User: The target is a helix-turn-helix transcriptional regulator from Enterobacteriaceae, and the binder is a nanobody.
Target sequence: MILDAQVNNDELLDRICQVYGFTQKIQLARHFNIAASSLQNRYTRGTVSYDFAVQCALETGASLLWLLTGQGSQYDSKPSPT
Starting nanobody: QWQLVESGGGLVQAGGSLRLSCTASGFSIGPYMMGWYRQTAGNEREWVAFIDTGGNTRYADSVKGRFTISRDNAKNTVYLQMNSLKPEDTAVYYCAAARIYPDGNDLKIELYWGQGTPVTVSS

This is the structural model for those sequences.
């Protein structure tokens, strides 16, 4: 169970960086093909970047629960498509 | 039972084209973001293309201009049109469906993967 109010966008974006191996936030902007100013707005306004979370999980097999909350395993126990 | 089934893979010469299909059963794809992925033996799965619920698309740099993702919600199917194929496009191709939605104060998270369809591009 994940409460909407429990999702911290800065922590979400940090975990996304962790999954991709990014050390700088500009790498996120390049990866998601958005302007650096648009990424900065996501950080300063704190609106949750569910679109990035879904794409990250789809690209890498990372757990959406872990991305959103930090709870559970970073990857689903079996990220295999079978 | 919820599942995604890919089809349309096969053997094709370099420069050729294939159209992959991914059909969902047990759920409607409309509220799901959809993606295509590929994997070679011994390597991690690589994202190829993404389409959101509104039809906005994104592509990996390696396939931009050659691949097109589309969705037909009435047929419950997502497509990957692959043109100008190269030997390095050889892989097993997977589709996925993902959704995050509020349910009361909670967020619901759904992620489904298909079984894969092999594509071989010969030089």
């Amino acid at each position: 169970m994940i409460l909407d109010a429990q999702v911290n966008n800065d922590e979400l974006l940090d975990r996304i960086c962790q999954v991709y191996g990014f050390t700088q936030k500009i790498q996120l902007a390049r990866h998601f093909n958005i302007a650096a100013s648009s990424l900065q707005n996501r950080y300063t306004r704190g609106t949750v970047s569910y679109d990035f979370a879904v794409q990250c999980a789809l690209e890498t097999g990372a757990s959406l629960l872990w991305l959103l909350t930090g709870q559970g395993s970073q990857y689903d126990s079996k990220p295999s498509p079978t | 039972q919820w599942q995604l089934v890919e089809s349309g893979g096969g053997l094709v010469q370099a420069g050729g084209s294939l159209r992959l299909s991914c059909t969902a059963s047990g759920f409607s794809i409309g509220p799901y973001m959809m993606g295509w992925y590929r994997q070679t033996a011994g390597n991690e799965r690589e994202w190829v293309a993404f389409i959101d619920t509104g039809g906005n698309t994104r592509y990996a740099d390696s396939v931009k201009g050659r691949f097109t993702i589309s969705r037909d919600n009435a047929k419950n199917t997502v497509y990957l049109q692959m043109n100008s194929l190269k030997p390095e496009d050889t892989a097993v191709y997977y589709c996925a469906a993902a959704r995050i939605y509020p349910d009361g104060n909670d967020l619901k998270i759904e992620l489904y993967w298909g079984q894969g369809t092999p594509v071989t591009v010969s030089s």
Where do they meet?

Advisor: The site combines a helical surface, including target Tyr50, Val54, Leu58 and Glu59, with the target's N-terminal strand, which the nanobody's CDR3 runs alongside. Numbering is sequential along each chain and follows no antibody scheme. All structures and outcomes here are computed predictions, and none is measured.

User: With the starting design as the reference, how does R58N/N105G fare?

Advisor: It underperforms in silico, so the reference stays. In the reference, binder Arg58 in CDR2 only grazes target Phe32, Asn33 and Gln55, while binder Asn105 in CDR3 shares a backbone hydrogen bond with target Asp4. The variant removes a charge and probably loosens CDR3, but it cannot be placed reliably on the target, and neither edit can be blamed alone.

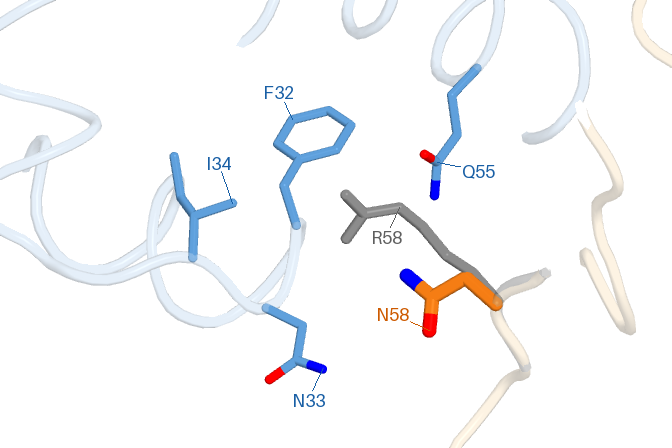
R58N is laid onto the earlier design's pose, with the old side chain gray, the new one orange, and target Phe32, Asn33 and Gln55 blue. Only one of the repeated predictions is pictured each time, with dashes for its possible hydrogen bonds; the text counts only contacts that most of the models share.

User: What about D106M?

Advisor: The calculation strongly favors it, and it becomes the reference. Binder Asp106 in CDR3 rests against target Met1, whereas methionine lies against target Ile2 and Asp4. The backbone hydrogen bond of binder Leu107 shifts from target Ile2 to Leu3, and binder Met33 and Phe50 gain contacts with target Gln55 and Glu59, respectively. An uncharged, nonpolar side chain plausibly suits this oily strand and avoids repulsion from its aspartate.

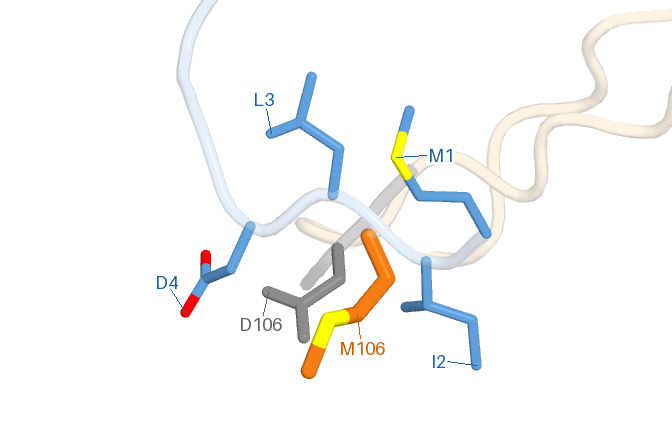
D106M is shown beside target Met1, Ile2, Leu3 and Asp4.

User: And L107V?

Advisor: This variant is predicted to destabilize the complex greatly and is dropped. Binder Leu107 pairs its backbone with target Leu3 and nestles against both that residue and target Tyr50. With valine, no dependable arrangement emerges. Its shorter side chain, branched close to the backbone, may be unable to bridge strand and helix.

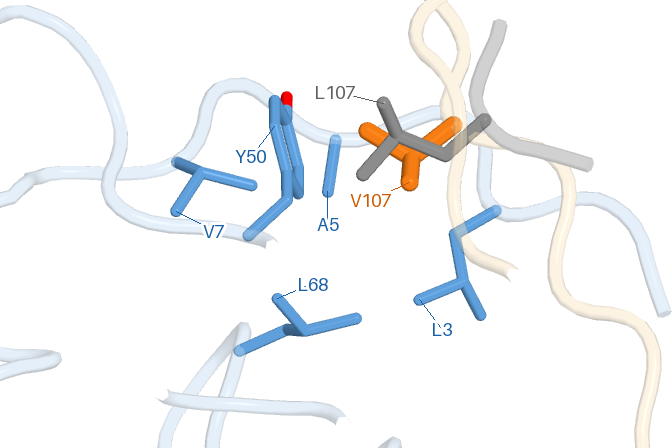
L107V is shown with target Leu3, Tyr50 and Leu68.

User: What does R58K do?

Advisor: It makes little difference in silico, so arginine stays. In the current reference, binder Arg58 touches and hydrogen-bonds to target His31 and forms a salt bridge with target Glu59. Lysine still touches the histidine and bonds to its backbone, but lacks the salt bridge, which suggests that this charge pair contributes little.

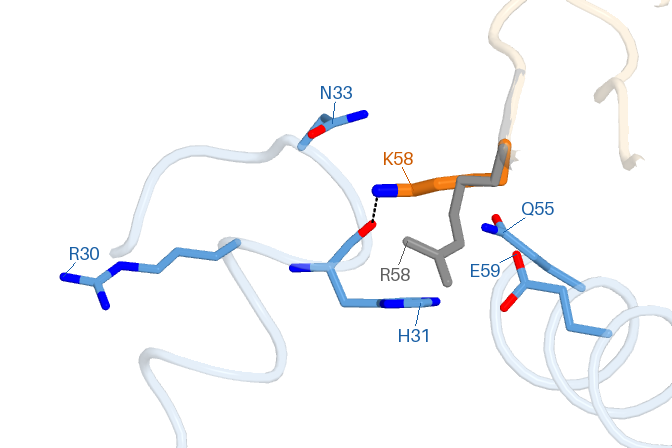
R58K is shown near target His31, Gln55 and Glu59.

User: How does P102W compare?

Advisor: It is heavily disfavored by the calculation and is not kept. Binder Pro102 in CDR3 leans on target Tyr50, while the tryptophan variant's placement is too uncertain to interpret. The large ring may simply not fit this part of the loop.

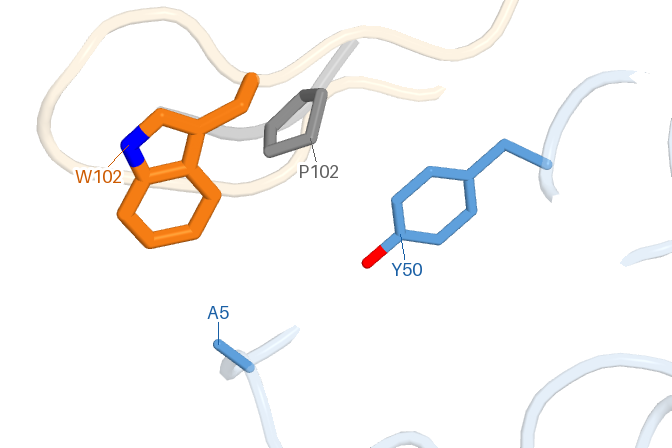
P102W is shown with target Ala5 and Tyr50.

User: What happens with A98R?

Advisor: A large destabilization is predicted, so alanine stays. Binder Ala98, early in CDR3, sits against target Leu58. The variant has no trustworthy placement, but a long, charged side chain is likely a poor substitute for a methyl group meeting a leucine.

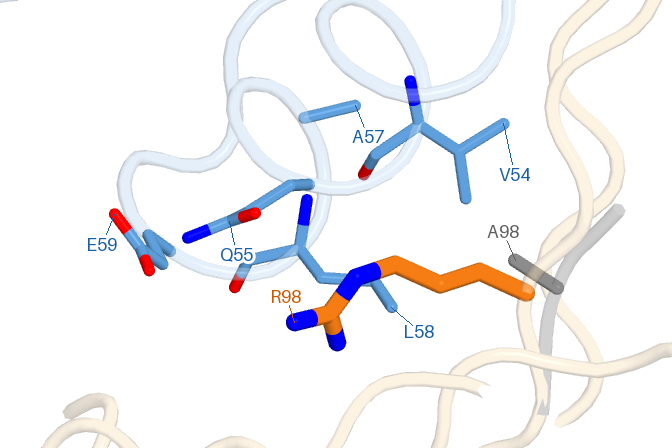
A98R is laid onto the earlier design's pose, near target Val54, Leu58 and Glu59.

User: And the pair M33Y/P102R?

Advisor: Together they underperform by a wide margin in silico, and the reference holds. Binder Met33 in CDR1 contacts target Asp51, Val54 and Gln55. Tyrosine trades the last of these for target Leu58, which binder Phe50 stops touching. Binder Arg102 only brushes target Gln6 and Tyr50, loosening the contact that proline makes with the latter. The new ring may crowd the helical patch, but this variant cannot separate the edits.

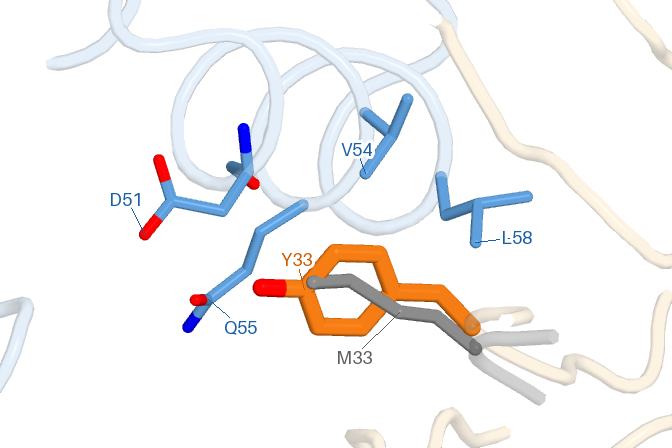
M33Y is shown against target Asp51, Val54, Gln55 and Leu58.

User: What about A98K?

Advisor: The calculation strongly disfavors it, and it is set aside. Binder Ala98 meets target Leu58, whereas lysine, like arginine, leaves the complex without a reliable arrangement. Both results suggest a tight, nonpolar spot, though they do not distinguish size from charge.

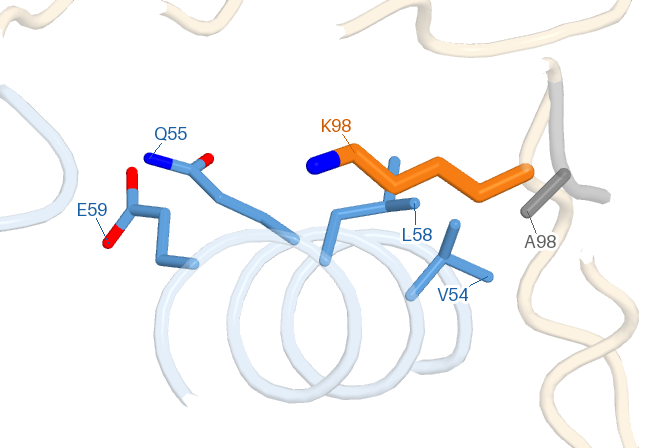
A98K is laid onto the earlier design's pose, beside target Val54, Leu58 and Glu59.

User: How does K108Y fare?

Advisor: It is predicted to stabilize the complex and is carried forward. Binder Lys108 in CDR3 hardly reaches target Met1 and Ile2, while tyrosine settles against Ile2. The aromatic ring probably offers that hydrophobic side chain a broader surface than flexible lysine does.

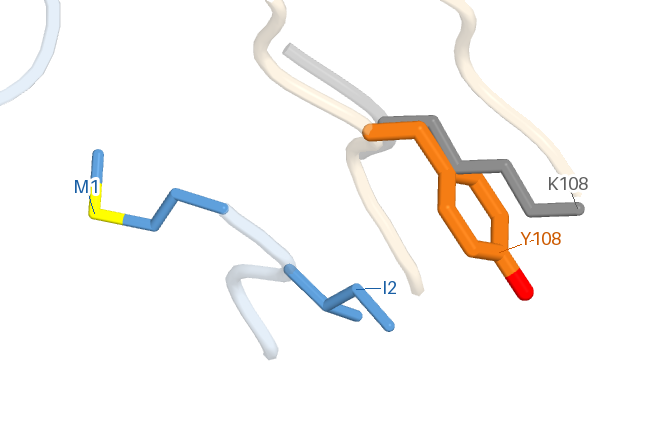
K108Y is shown with target Met1 and Ile2.

User: And R58S?

Advisor: It comes out about level in silico, leaving the reference unchanged. The salt bridge from binder Arg58 to target Glu59 gives way to a hydrogen bond from serine. A positive charge again appears dispensable here.

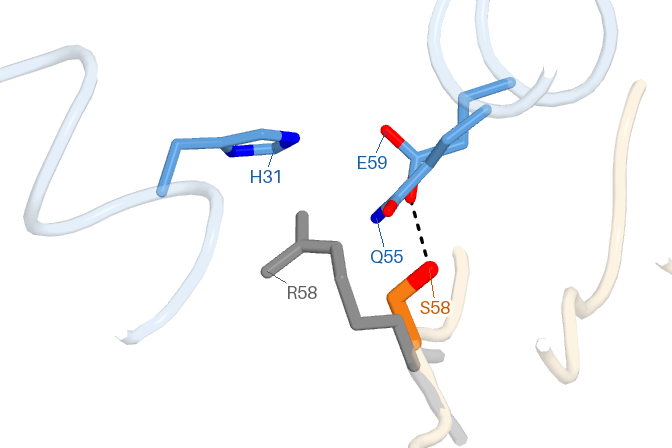
R58S is shown near target His31, Gln55 and Glu59.

User: What does M34V/P102R do?

Advisor: This variant outperforms the reference in silico and replaces it. Where binder Pro102 rests on target Tyr50, arginine hydrogen-bonds to that tyrosine and to the backbone of target Ala5. Binder position 34 in CDR1 only skims target Leu58, as either methionine or valine. The new bonds offer a plausible explanation, although valine could act through the nanobody's fold, so the credit belongs to the pair. Since arginine can be accommodated, M33Y becomes the likelier problem in the earlier pairing.

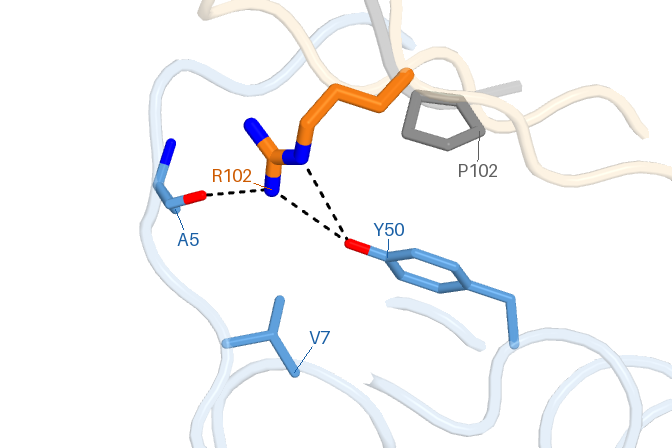
P102R is shown with target Ala5, Val7 and Tyr50.

User: What about L107D?

Advisor: It is predicted to be severely destabilizing, so leucine stays. Aspartate keeps the backbone bond to target Leu3 and adds a hydrogen bond to target Tyr50, but loses leucine's packing against both. Binder Arg102 also loses its hydrogen bonds, and binder Met106 leaves target Asp4. A polar bond apparently cannot repay the cost of putting a charge in this hydrophobic spot.

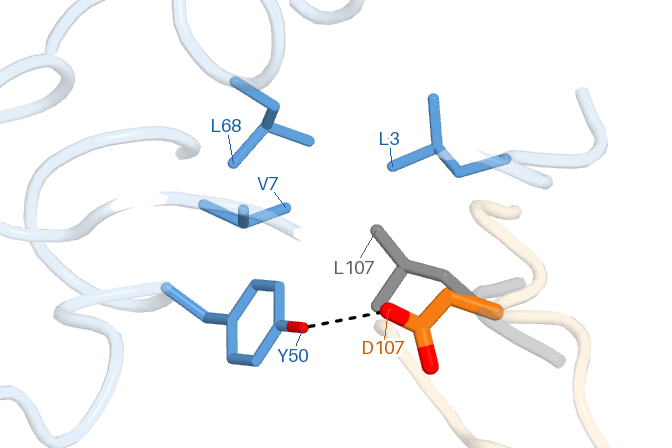
L107D is shown among target Leu3, Val7, Tyr50 and Leu68.

User: How does N105G do alone?

Advisor: The calculation is essentially indifferent, and the edit is not adopted. In this reference, binder Asn105 has only glancing contact with target Leu3, Asp4 and Ala5, and glycine just grazes Asp4, so there seems little to lose. This does not settle the R58N/N105G result, since the starting design has a backbone bond here.

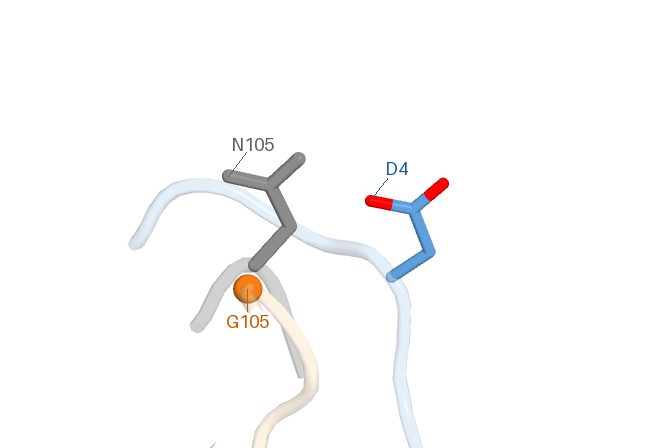
N105G is shown beside target Asp4.

User: And G35S/M106V?

Advisor: The pair roughly ties with the reference in silico, and neither edit is kept. Binder Gly35 in CDR1 scarcely meets target Leu58, whereas serine touches it and hydrogen-bonds to its backbone. Binder Val106 contacts target Met1 in place of Ile2, Leu3 and Asp4. Binder Arg102 gains a salt bridge, and binder Asn105 a backbone bond, to target Asp4. However, the bonds to the backbones of target Ala5 and Leu3 disappear, and binder Tyr108 leaves target Ile2. Gains and losses may cancel.

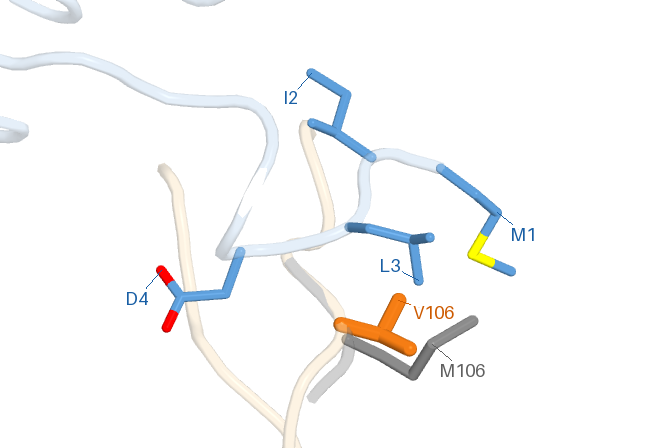
M106V is shown along target Met1, Ile2, Leu3 and Asp4.

User: What happens with G35D?

Advisor: It is sharply disfavored by the calculation, so glycine stays. Aspartate presses on target Leu58, which glycine hardly reaches, and binder Tyr37 in the framework loses both its packing on that leucine and its hydrogen bond to the leucine's backbone. Binder Arg45 bonds to that backbone instead, and CDR3 shifts its bonding from target Ala5 to Asp4. A charge beside the leucine probably costs more than these new bonds return.

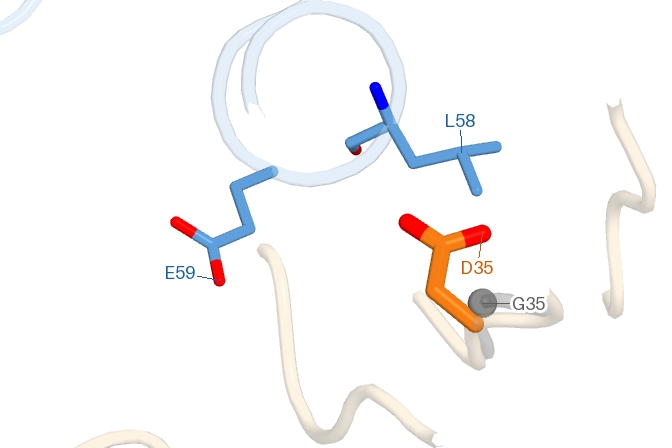
G35D is shown with target Leu58 and Glu59.

User: How does L107F compare?

Advisor: It falls far short of the reference in silico and is dropped. Phenylalanine keeps leucine's contacts with target Leu3 and Tyr50 and also reaches target Asp4, Val7 and Leu68. Yet its backbone bond slips from target Leu3 to Ile2, binder Arg58 and Arg102 lose their respective hydrogen bonds to target His31 and Ala5, and binder Met106 leaves target Asp4. The ring seems to win its extra contacts by pushing the loop out of register.

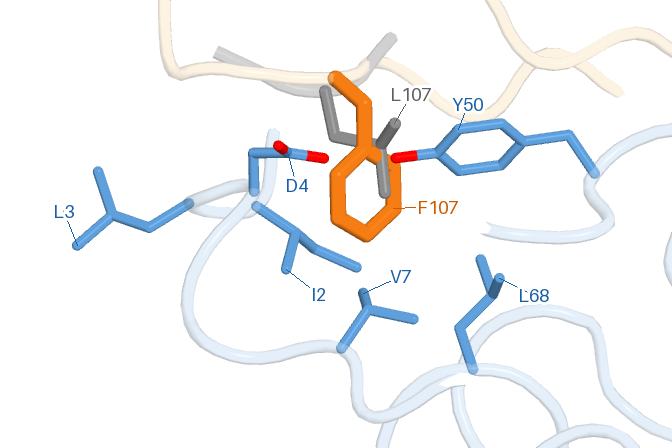
L107F is shown among target Ile2, Leu3, Val7, Tyr50 and Leu68.

User: Which design is best overall?

Advisor: The variant carrying M34V/P102R/D106M/K108Y, which far outperforms the start in silico and has a confidently predicted interface.
Its sequence: QWQLVESGGGLVQAGGSLRLSCTASGFSIGPYMVGWYRQTAGNEREWVAFIDTGGNTRYADSVKGRFTISRDNAKNTVYLQMNSLKPEDTAVYYCAAARIYRDGNMLYIELYWGQGTPVTVSS

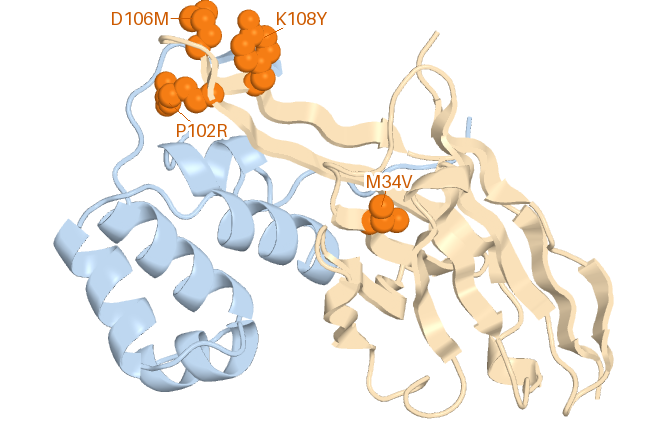
The whole final complex shows the target in pale blue and the binder in pale orange, with side chains that differ from the start as orange spheres.

User: What does this target want from a binder?

Advisor: The predictions favor a CDR3 that pairs its backbone with the target's N-terminal strand and covers it with largely nonpolar side chains: binder Met106, Leu107, Tyr108 and Ile109. Position 107 appears to need leucine's size and shape, since the smaller, larger and charged replacements tried are all strongly disfavored. Binder Arg102, favored together with Val34, adds hydrogen bonds to target Ala5 and Tyr50.

On the helical surface, they favor keeping target Leu58 surrounded by binder Tyr37, Phe50 and a small Ala98, with flexible Met33 nearby and a small, neutral residue at 35. Binder positions 58 and 105 look more forgiving. The predictions argue against charged side chains at binder positions 35, 98 and 107, tryptophan at 102 and, less certainly, tyrosine at 33.